Mutating an antibody Fv against a helix-turn-helix protein

The target was a helix-turn-helix domain-containing protein from Acetobacteraceae, possibly a single domain of it. The starting Fv bound in the model across the N-terminal segment, the first helix and the acidic C-terminal stretch. Both the structures and the binding changes described here were computed rather than measured.

Target: MMLIPTPADIECAAARQGQSIGDVCKRAGVARSTFQRWKSGETSPTISVLTKLVKALGENNETPDPNSEAA

Starting design: VH: EVKLVESGGGLVQPGGSLTLSCATSGFTRSNYFTYWVRQTPEKRLEWVAYIDSSGRFIYYSDAVKGRFTISRDNAKNTLFLQMSRLKSEDTAVYYCARDLGGFLAYWGQGTSVTVSS VL: DVVMTQTPLSLPVSLGDQASISCRSSQSFLKIFSLNFVHWYLQKPGQSPKLLIYKNSNRYSGVPDRFSGSGSGTDFTLKISRVEAEDLGVYFCSQDTVNGTITFGGGTKLEIK

The predicted pose of the binder on its target:
């Protein structure tokens, strides 16, 4: 069964990459307010918005270096 | 150095319960994700559950949802997997592993769970 | 969910041979659920899996340069230019989805002919 990502899924994916949701939205070309209205339940996202967000997550080359655990 | 050590495995009858622990050390980041991943007797790797350091994000695979609970005690740097209603299909070596954006950079040595009559 | 298919299941080699392992994702239609990164692990006999390659082609610290990863879309390859005895074991690829699910391939056993 295919499930559309939820706002929480997008936030979790961003957090796993060490990124804020604002960073992901900026990279995706999606307004932060568009994401917030989706998260609050005020709107449903278009397929275009979902695709942009997931593509930005899937193309992020700035994930943390696995060898750099100490701050 | 970064280290993960699993414990608590053993032999359990079907329908039984068991709690696994994962002691971690050497991690200094405040926000990180840790997985339980199991390896079946057929050597297949399957994710089981994960949790982030704040407890904000908690997810379970469909195979264990409703039966297993992942939790952590940050004061003790310990991750737990509470397993209930165990089935023969849950027989595996259970690893804890630290996730960095979809890949597991650090793995423990594993703890063996056998569910058998 | 993403299904990761590894081929071959067993790869017998002589020391010094080049080895090539394929990993294919089932999901061109379901691409919006996957993050387009494949990672590779080696599990030597009696050990836990260890990271070799992350995000398609990046070697983890301490991994020799005879290991290389490549690919995009649904098709990914791990190559070993000259197999050494320390390279023997089972290789796993993996891919993650947006919701943090990590799917592993079925494994490829690299073994001596």
């Amino acid at each position: 069964m295919m499930l559309i990502p939820t706002p929480a899924d997008i936030e979790c994916a961003a957090a796993r990459q060490g990124q804020s949701i604002g960073d992901v939205c900026k990279r995706a070309g999606v307004a932060r307010s568009t994401f917030q209205r989706w998260k609050s339940g005020e709107t449903s996202p278009t397929i275009s918005v979902l695709t942009k967000l997931v593509k930005a997550l899937g193309e992020n080359n700035e994930t943390p270096d696995p060898n750099s655990e100490a701050a | 150095e970064v280290k993960l050590v699993e414990s608590g495995g053993g032999l359990v009858q079907p329908g039984g319960s068991l709690t696994l622990s994962c002691a971690t050390s050497g991690f200094t980041r405040s926000n990180y994700f840790t997985y339980w991943v199991r390896q079946t007797p057929e050597k297949r790797l399957e994710w089981v559950a994960y949790i982030d350091s704040s407890g904000r994000f908690i997810y379970y695979s469909d195979a264990v949802k409703g039966r297993f609970t992942i939790s952590r005690d940050n004061a003790k740097n310990t991750l737990f997997l509470q397993m209930s209603r165990l089935k023969s299909e849950d027989t595996a070596v259970y690893y804890c592993a630290r996730d960095l954006g979809g890949f597991l950079a650090y793995w423990g040595q594993g703890t063996s769970v056998t569910v058998s009559s | 969910d993403v299904v990761m298919t590894q081929t071959p299941l067993s790869l017998p080699v002589s020391l010094g041979d080049q080895a090539s392992i394929s990993c294919r994702s089932s999901q061109s239609f379901l691409k919006i659920f996957s993050l387009n990164f494949v990672h590779w692990y080696l599990q030597k006999p009696g050990q836990s899996p260890k990271l070799l390659i992350y995000k398609n082609s990046n070697r983890y610290s301490g991994v020799p340069d005879r290991f290389s990863g490549s690919g995009s879309g649904t098709d990914f390859t791990l190559k070993i230019s000259r197999v050494e005895a320390e390279d023997l074991g089972v290789y796993f690829c993996s891919q993650d989805t947006v919701n943090g699910t990590i799917t592993f391939g079925g494994g490829t056993k690299l073994e001596i002919k």

Numbering is sequential along each chain, not by an antibody scheme. Binder residues are marked VH or VL.

The first variant put threonine in place of VL Asn99, which rested against target Asp9 from CDR-L3. The computed result was essentially unaltered binding, and the mutation was dropped. Threonine kept the contact, suggesting that either small polar side chain would serve.

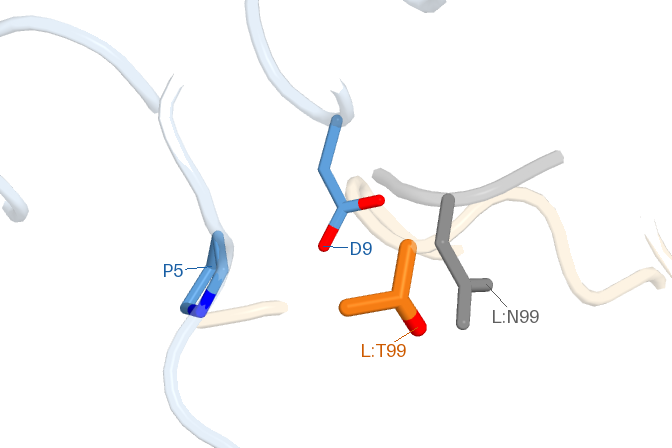
Threonine in place of VL Asn99 near target Pro5 and Asp9, with the old side chain gray, the new one orange and the target blue. In every panel, a dashed line is a polar contact in that particular model; the description keeps to bonds found in a majority of the models.

Next came serine in place of VH Thr34, a CDR-H1 residue with no steady target contact. Affinity was predicted to rise, and this became the working design. Serine made no steady contact either, but VL Ile32 now met target Ile4, Pro5 and Leu50, while some contacts elsewhere lapsed. Any benefit was presumably indirect.

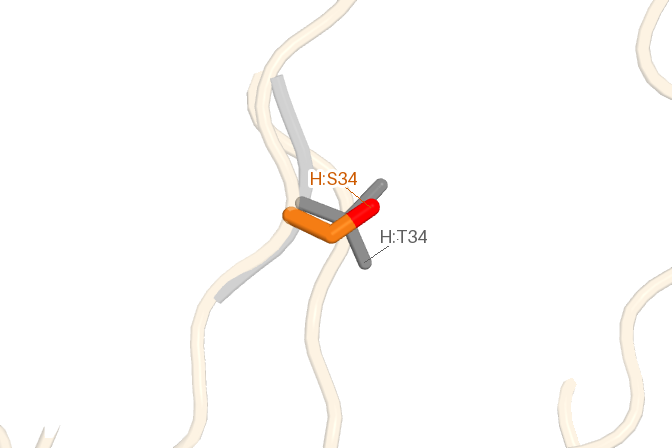
Serine in place of VH Thr34, with no target residue close enough to draw.

One variant combined tyrosine in place of VH Arg29, which grazed target Pro64, Asp65 and Ser68, with glutamate in place of VL Asp96, which formed a salt bridge with target Arg16. The modelled complex seemed more loosely bound, and neither was kept. The salt bridge was lost, the tyrosine found no partner, and VH Thr28 let go of the target's tail. This variant could not separate the two effects.

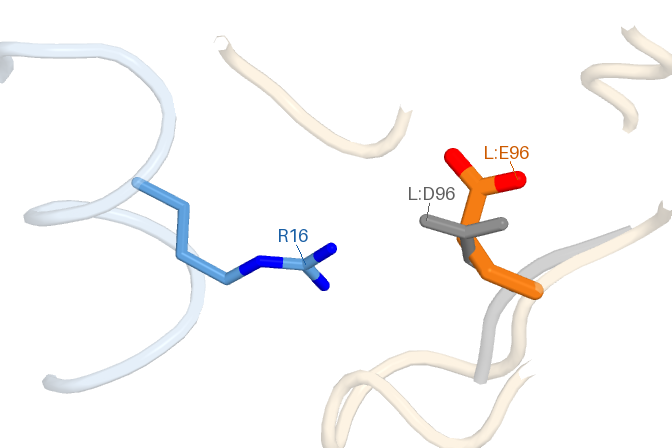
Glutamate in place of VL Asp96, beside target Arg16.

Tyrosine was then tried in place of VL Val98, which nestled among target Pro5, Asp9, Ile10 and Val54. Binding was computed to weaken, so valine stayed. The ring lost Ile10, and VL Ile32 came away from target Ile4 and Pro5. This largely apolar patch probably had too little room for it.

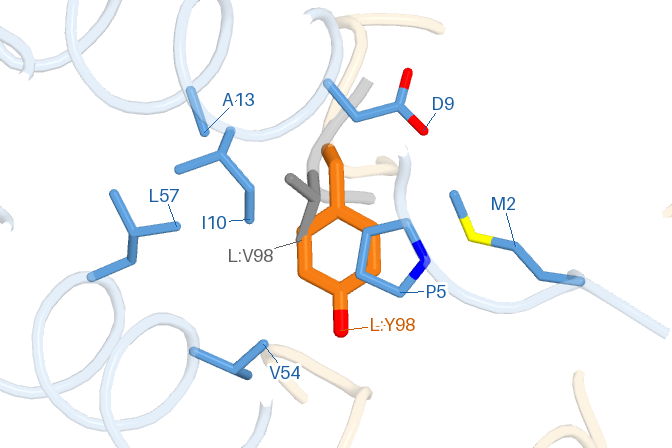
Tyrosine in place of VL Val98, among target residues including Pro5, Asp9, Ile10 and Val54.

Valine went in place of both VH Tyr50, which lay against target Cys12, and VL Ile32, which touched target Ile4, Pro5, Leu50 and Thr51. Predicted affinity fell, and the pair was discarded. VH Val50 no longer reached the target and VL Val32 held only Thr51. Lost apolar packing was the likely cost, though neither mutation was tested alone.

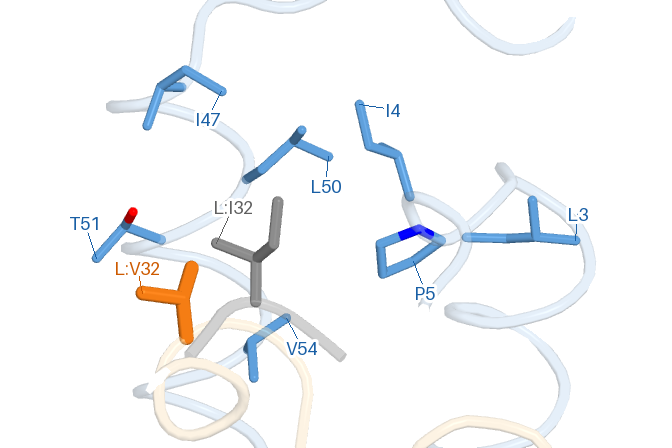
Valine in place of VL Ile32, near target residues including Ile4, Pro5, Leu50 and Thr51.

Tyrosine in place of VH Arg29, the residue skimming the target's tail, was then tried by itself. The complex appeared far more loosely bound in the model, and arginine stayed. Tyrosine again made no steady contact, and the hold of VH Val2 and Thr28 on target Ser68 and Glu69 was lost. A positive charge may have suited this acidic stretch. The size of the drop also meant that the earlier loss could not be pinned on VL Glu96.

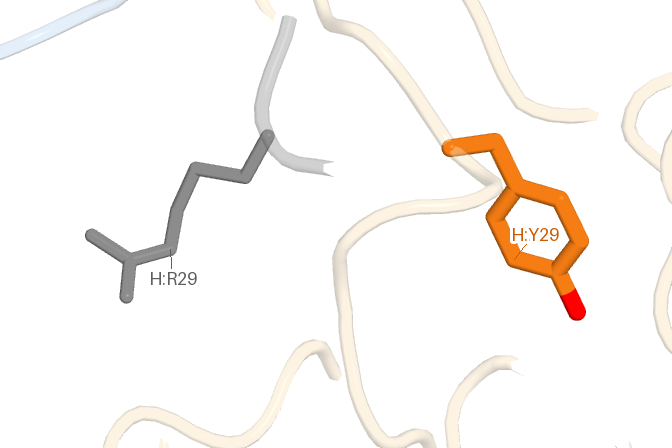
Tyrosine in place of VH Arg29, with the old binder laid onto the new pose and no target residue close enough to draw.

The same tyrosine was paired with glutamate in place of VH Gly102, a CDR-H3 residue just brushing target Arg16. Computed binding was about unchanged, and the pair was not adopted. The tail contacts were again missing, but the glutamate hydrogen-bonded to target Gln17 and, through its backbone, to Arg16. It apparently offset the tyrosine's cost, although it was never tried alone.

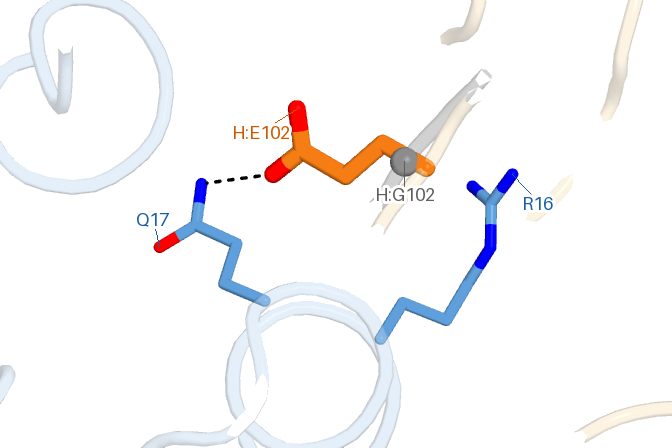
Glutamate in place of VH Gly102, beside target Arg16 and Gln17.

Tyrosine was next put in place of VH Phe33, whose ring covered target Cys12, Ala15 and Arg16 on the first helix. Affinity was expected to fall steeply, so phenylalanine remained. Tyrosine kept those contacts and added a hydrogen bond to the Cys12 backbone, while VH Val2 and Thr28 lost the tail. The local contacts did not explain the drop; perhaps the hydroxyl was costly to accommodate.

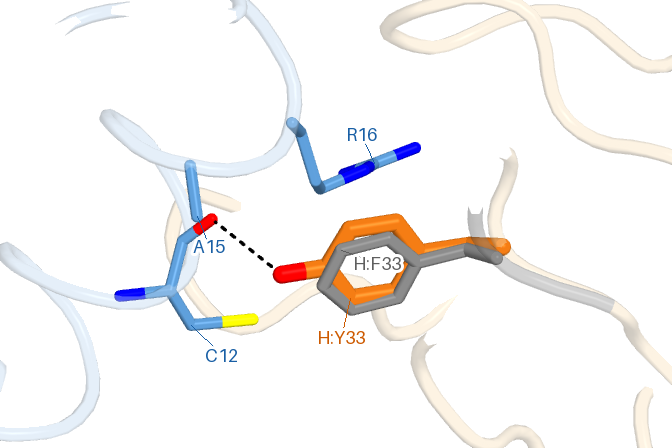
Tyrosine in place of VH Phe33, against target Cys12, Ala15 and Arg16.

Another variant put phenylalanine in place of VH Tyr35, which hydrogen-bonded to target Arg16, and threonine in place of VH Tyr106, which hydrogen-bonded to target Glu69 and the Pro66 backbone. The modelled complex seemed more tightly bound, and both joined VH Ser34 in the working design. The phenylalanine lay against Arg16, the threonine had no steady contact, and VL Asn99 gained a hydrogen bond to the backbone of target Leu3. An aromatic face can suit arginine, but neither mutation could be credited alone.

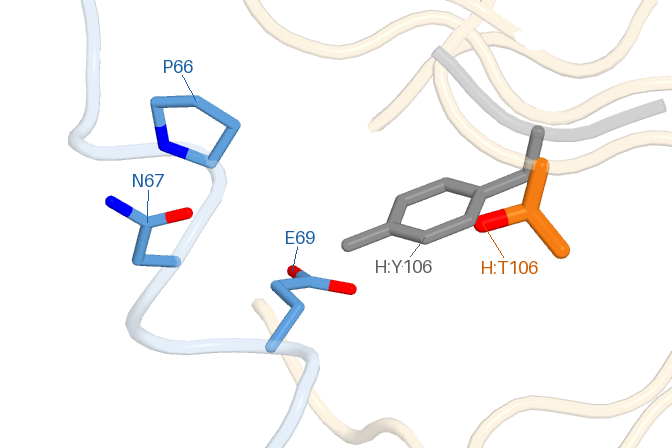
Threonine in place of VH Tyr106, near target Pro66, Asn67 and Glu69.

Tryptophan followed in place of VH Phe33, still seated over target Cys12, Ala15 and Arg16. The calculation gave weaker binding, and it was rejected. The contacts were unchanged and offered no explanation, but together with the tyrosine result this suggested a site that disfavored larger, more polar rings.

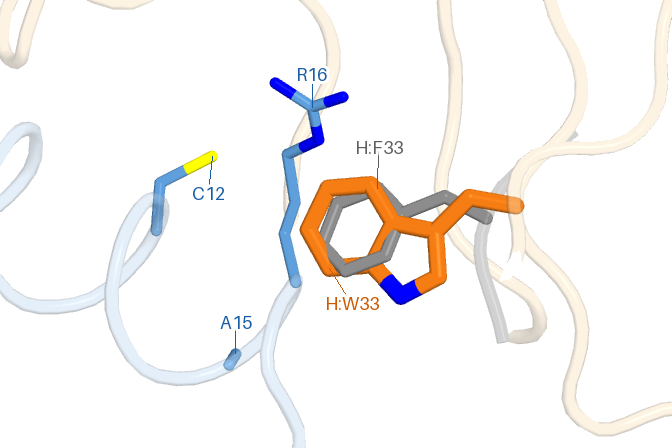
Tryptophan in place of VH Phe33, against target Cys12, Ala15 and Arg16.

Arginine was tried in place of VL Ser61, in glancing contact with target Asn67 from CDR-L2. Predicted affinity held steady, and serine was retained. Arginine leaned on Asn67 but formed no salt bridge, so the added contact was probably worth little.

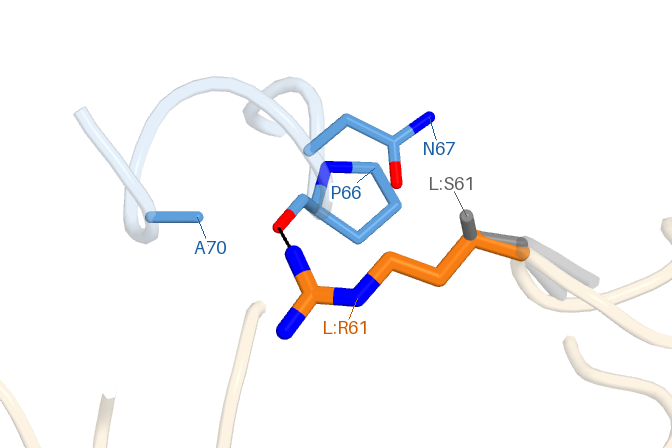
Arginine in place of VL Ser61, near target Pro66, Asn67 and Ala70.

Glutamate then went in place of VH Asp99, the CDR-H3 salt-bridge partner of target Arg16. The complex seemed just as tightly bound in the model, and the working design stood. The salt bridge survived, while VH Tyr50 took over from VH Phe35 against Arg16. Charge seemed to matter more here than length.

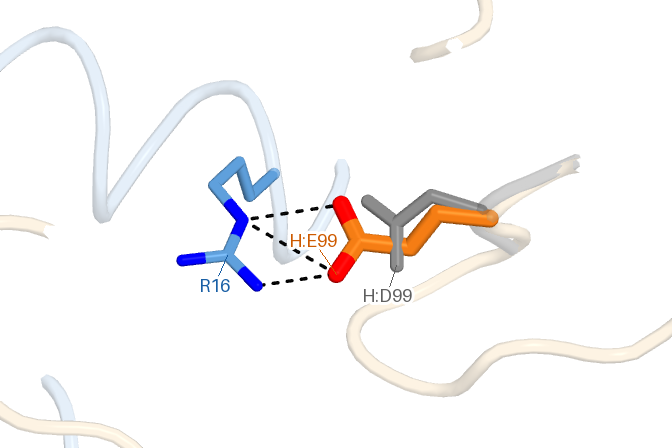
Glutamate in place of VH Asp99, beside target Arg16.

Leucine in place of VH Phe33, the ring on target Cys12, Ala15 and Arg16, was combined with glutamine in place of VH Leu100, which touched target Pro66 and Glu69. Computed binding was much weaker, and both were dropped. The leucine kept only Arg16, the glutamine merely skimmed the tail, and the pose shifted, breaking the salt bridge between VH Arg56 and target Glu11. Losing either apolar support could have unseated the Fv.

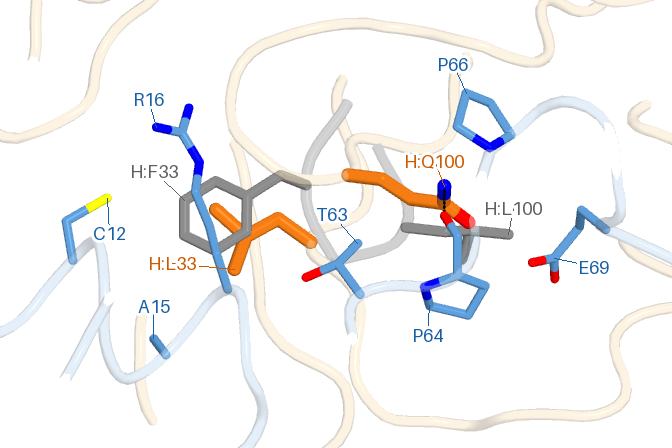
Glutamine in place of VH Leu100 and leucine in place of VH Phe33, with target residues including Cys12, Ala15, Arg16, Pro66 and Glu69.

Arginine in place of VH Gly101, whose backbone hydrogen-bonded to that of target Arg16, came with leucine in place of VL Phe33, which covered target Met2, Ile4 and Pro5. Affinity was predicted to stay level, and neither was carried forward. The arginine gave up that bond but reached target Gln17, Gly18 and Pro64 and formed a salt bridge with Glu62. The leucine held only Met2, so gains and losses may have cancelled.

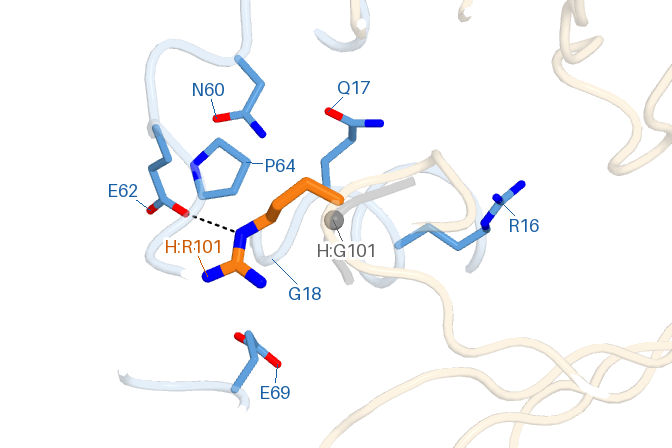
Arginine in place of VH Gly101, near target residues including Arg16, Gln17, Glu62 and Pro64.

Threonine was put in place of VL Phe37, which lay over target Gly58 and Glu59. The modelled complex seemed about equally stable, and the mutation was left out. Threonine only brushed Gly58, implying that the ring had contributed little.

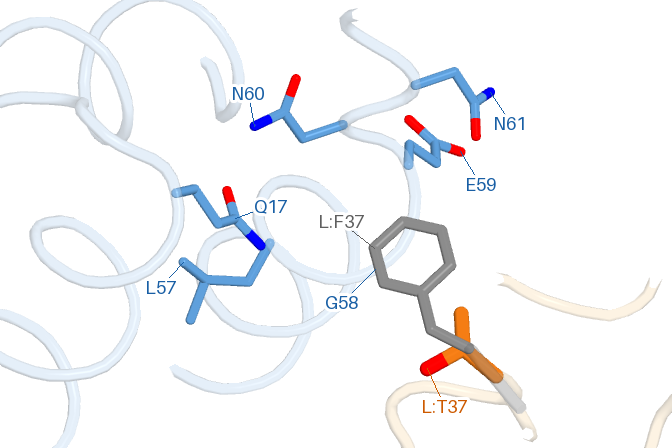
Threonine in place of VL Phe37, near target residues including Gly58 and Glu59.

Valine was tried in place of VL Gln27, which only just reached target Met2. No real change in binding was computed, and glutamine stayed. Valine made no steady contact, as one might expect at the rim of the site.

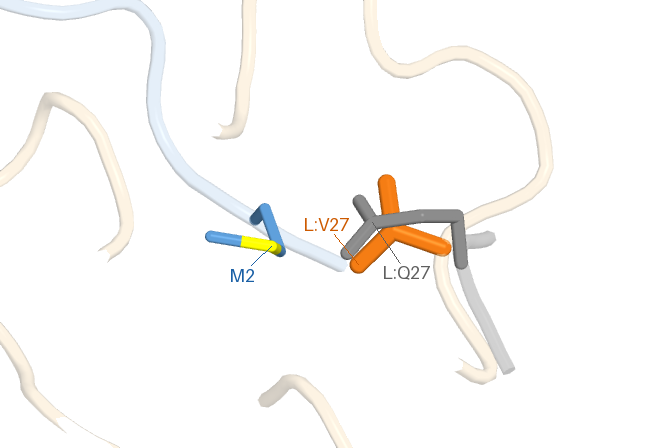
Valine in place of VL Gln27, near target Met2.

The best design overall carried serine in place of VH Thr34, phenylalanine in place of VH Tyr35 and threonine in place of VH Tyr106. It was predicted to bind far better than the start, although the modelled interface was only moderately certain.

Final design: VH: EVKLVESGGGLVQPGGSLTLSCATSGFTRSNYFSFWVRQTPEKRLEWVAYIDSSGRFIYYSDAVKGRFTISRDNAKNTLFLQMSRLKSEDTAVYYCARDLGGFLATWGQGTSVTVSS VL: DVVMTQTPLSLPVSLGDQASISCRSSQSFLKIFSLNFVHWYLQKPGQSPKLLIYKNSNRYSGVPDRFSGSGSGTDFTLKISRVEAEDLGVYFCSQDTVNGTITFGGGTKLEIK

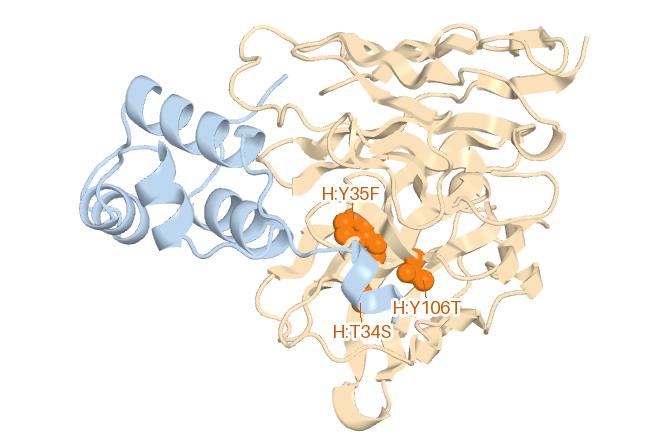
The whole final complex, with the target pale blue, the binder pale orange and the side chains that differ from the start as orange spheres.

The predictions favored a binder built around target Arg16, with acids at VH 99 and VL 96 and backbone hydrogen bonds from VH Gly101 and Gly102. Either acid served at VH 99, whereas only aspartate kept the salt bridge at VL 96. Over target Cys12 and Ala15, they favored phenylalanine at VH 33. The apolar patch around target Pro5 and Val54 suited a compact VL Val98, and the acidic tail suited VH Arg29, with VH Arg98 and Leu100 alongside. Serine at VH 34 and the pairing of VH Phe35 with Thr106 were also favored, for less evident reasons, while VL 27, 37, 61 and 99 tolerated the mutations tried.

The predictions argued against larger rings at VH 33, tyrosine at VL 98 or on its own at VH 29, and the paired mutations that gave up apolar packing at VH 50 and VL 32 or at VH 33 and 100. An added hydrogen bond or salt bridge did not by itself ensure tighter predicted binding.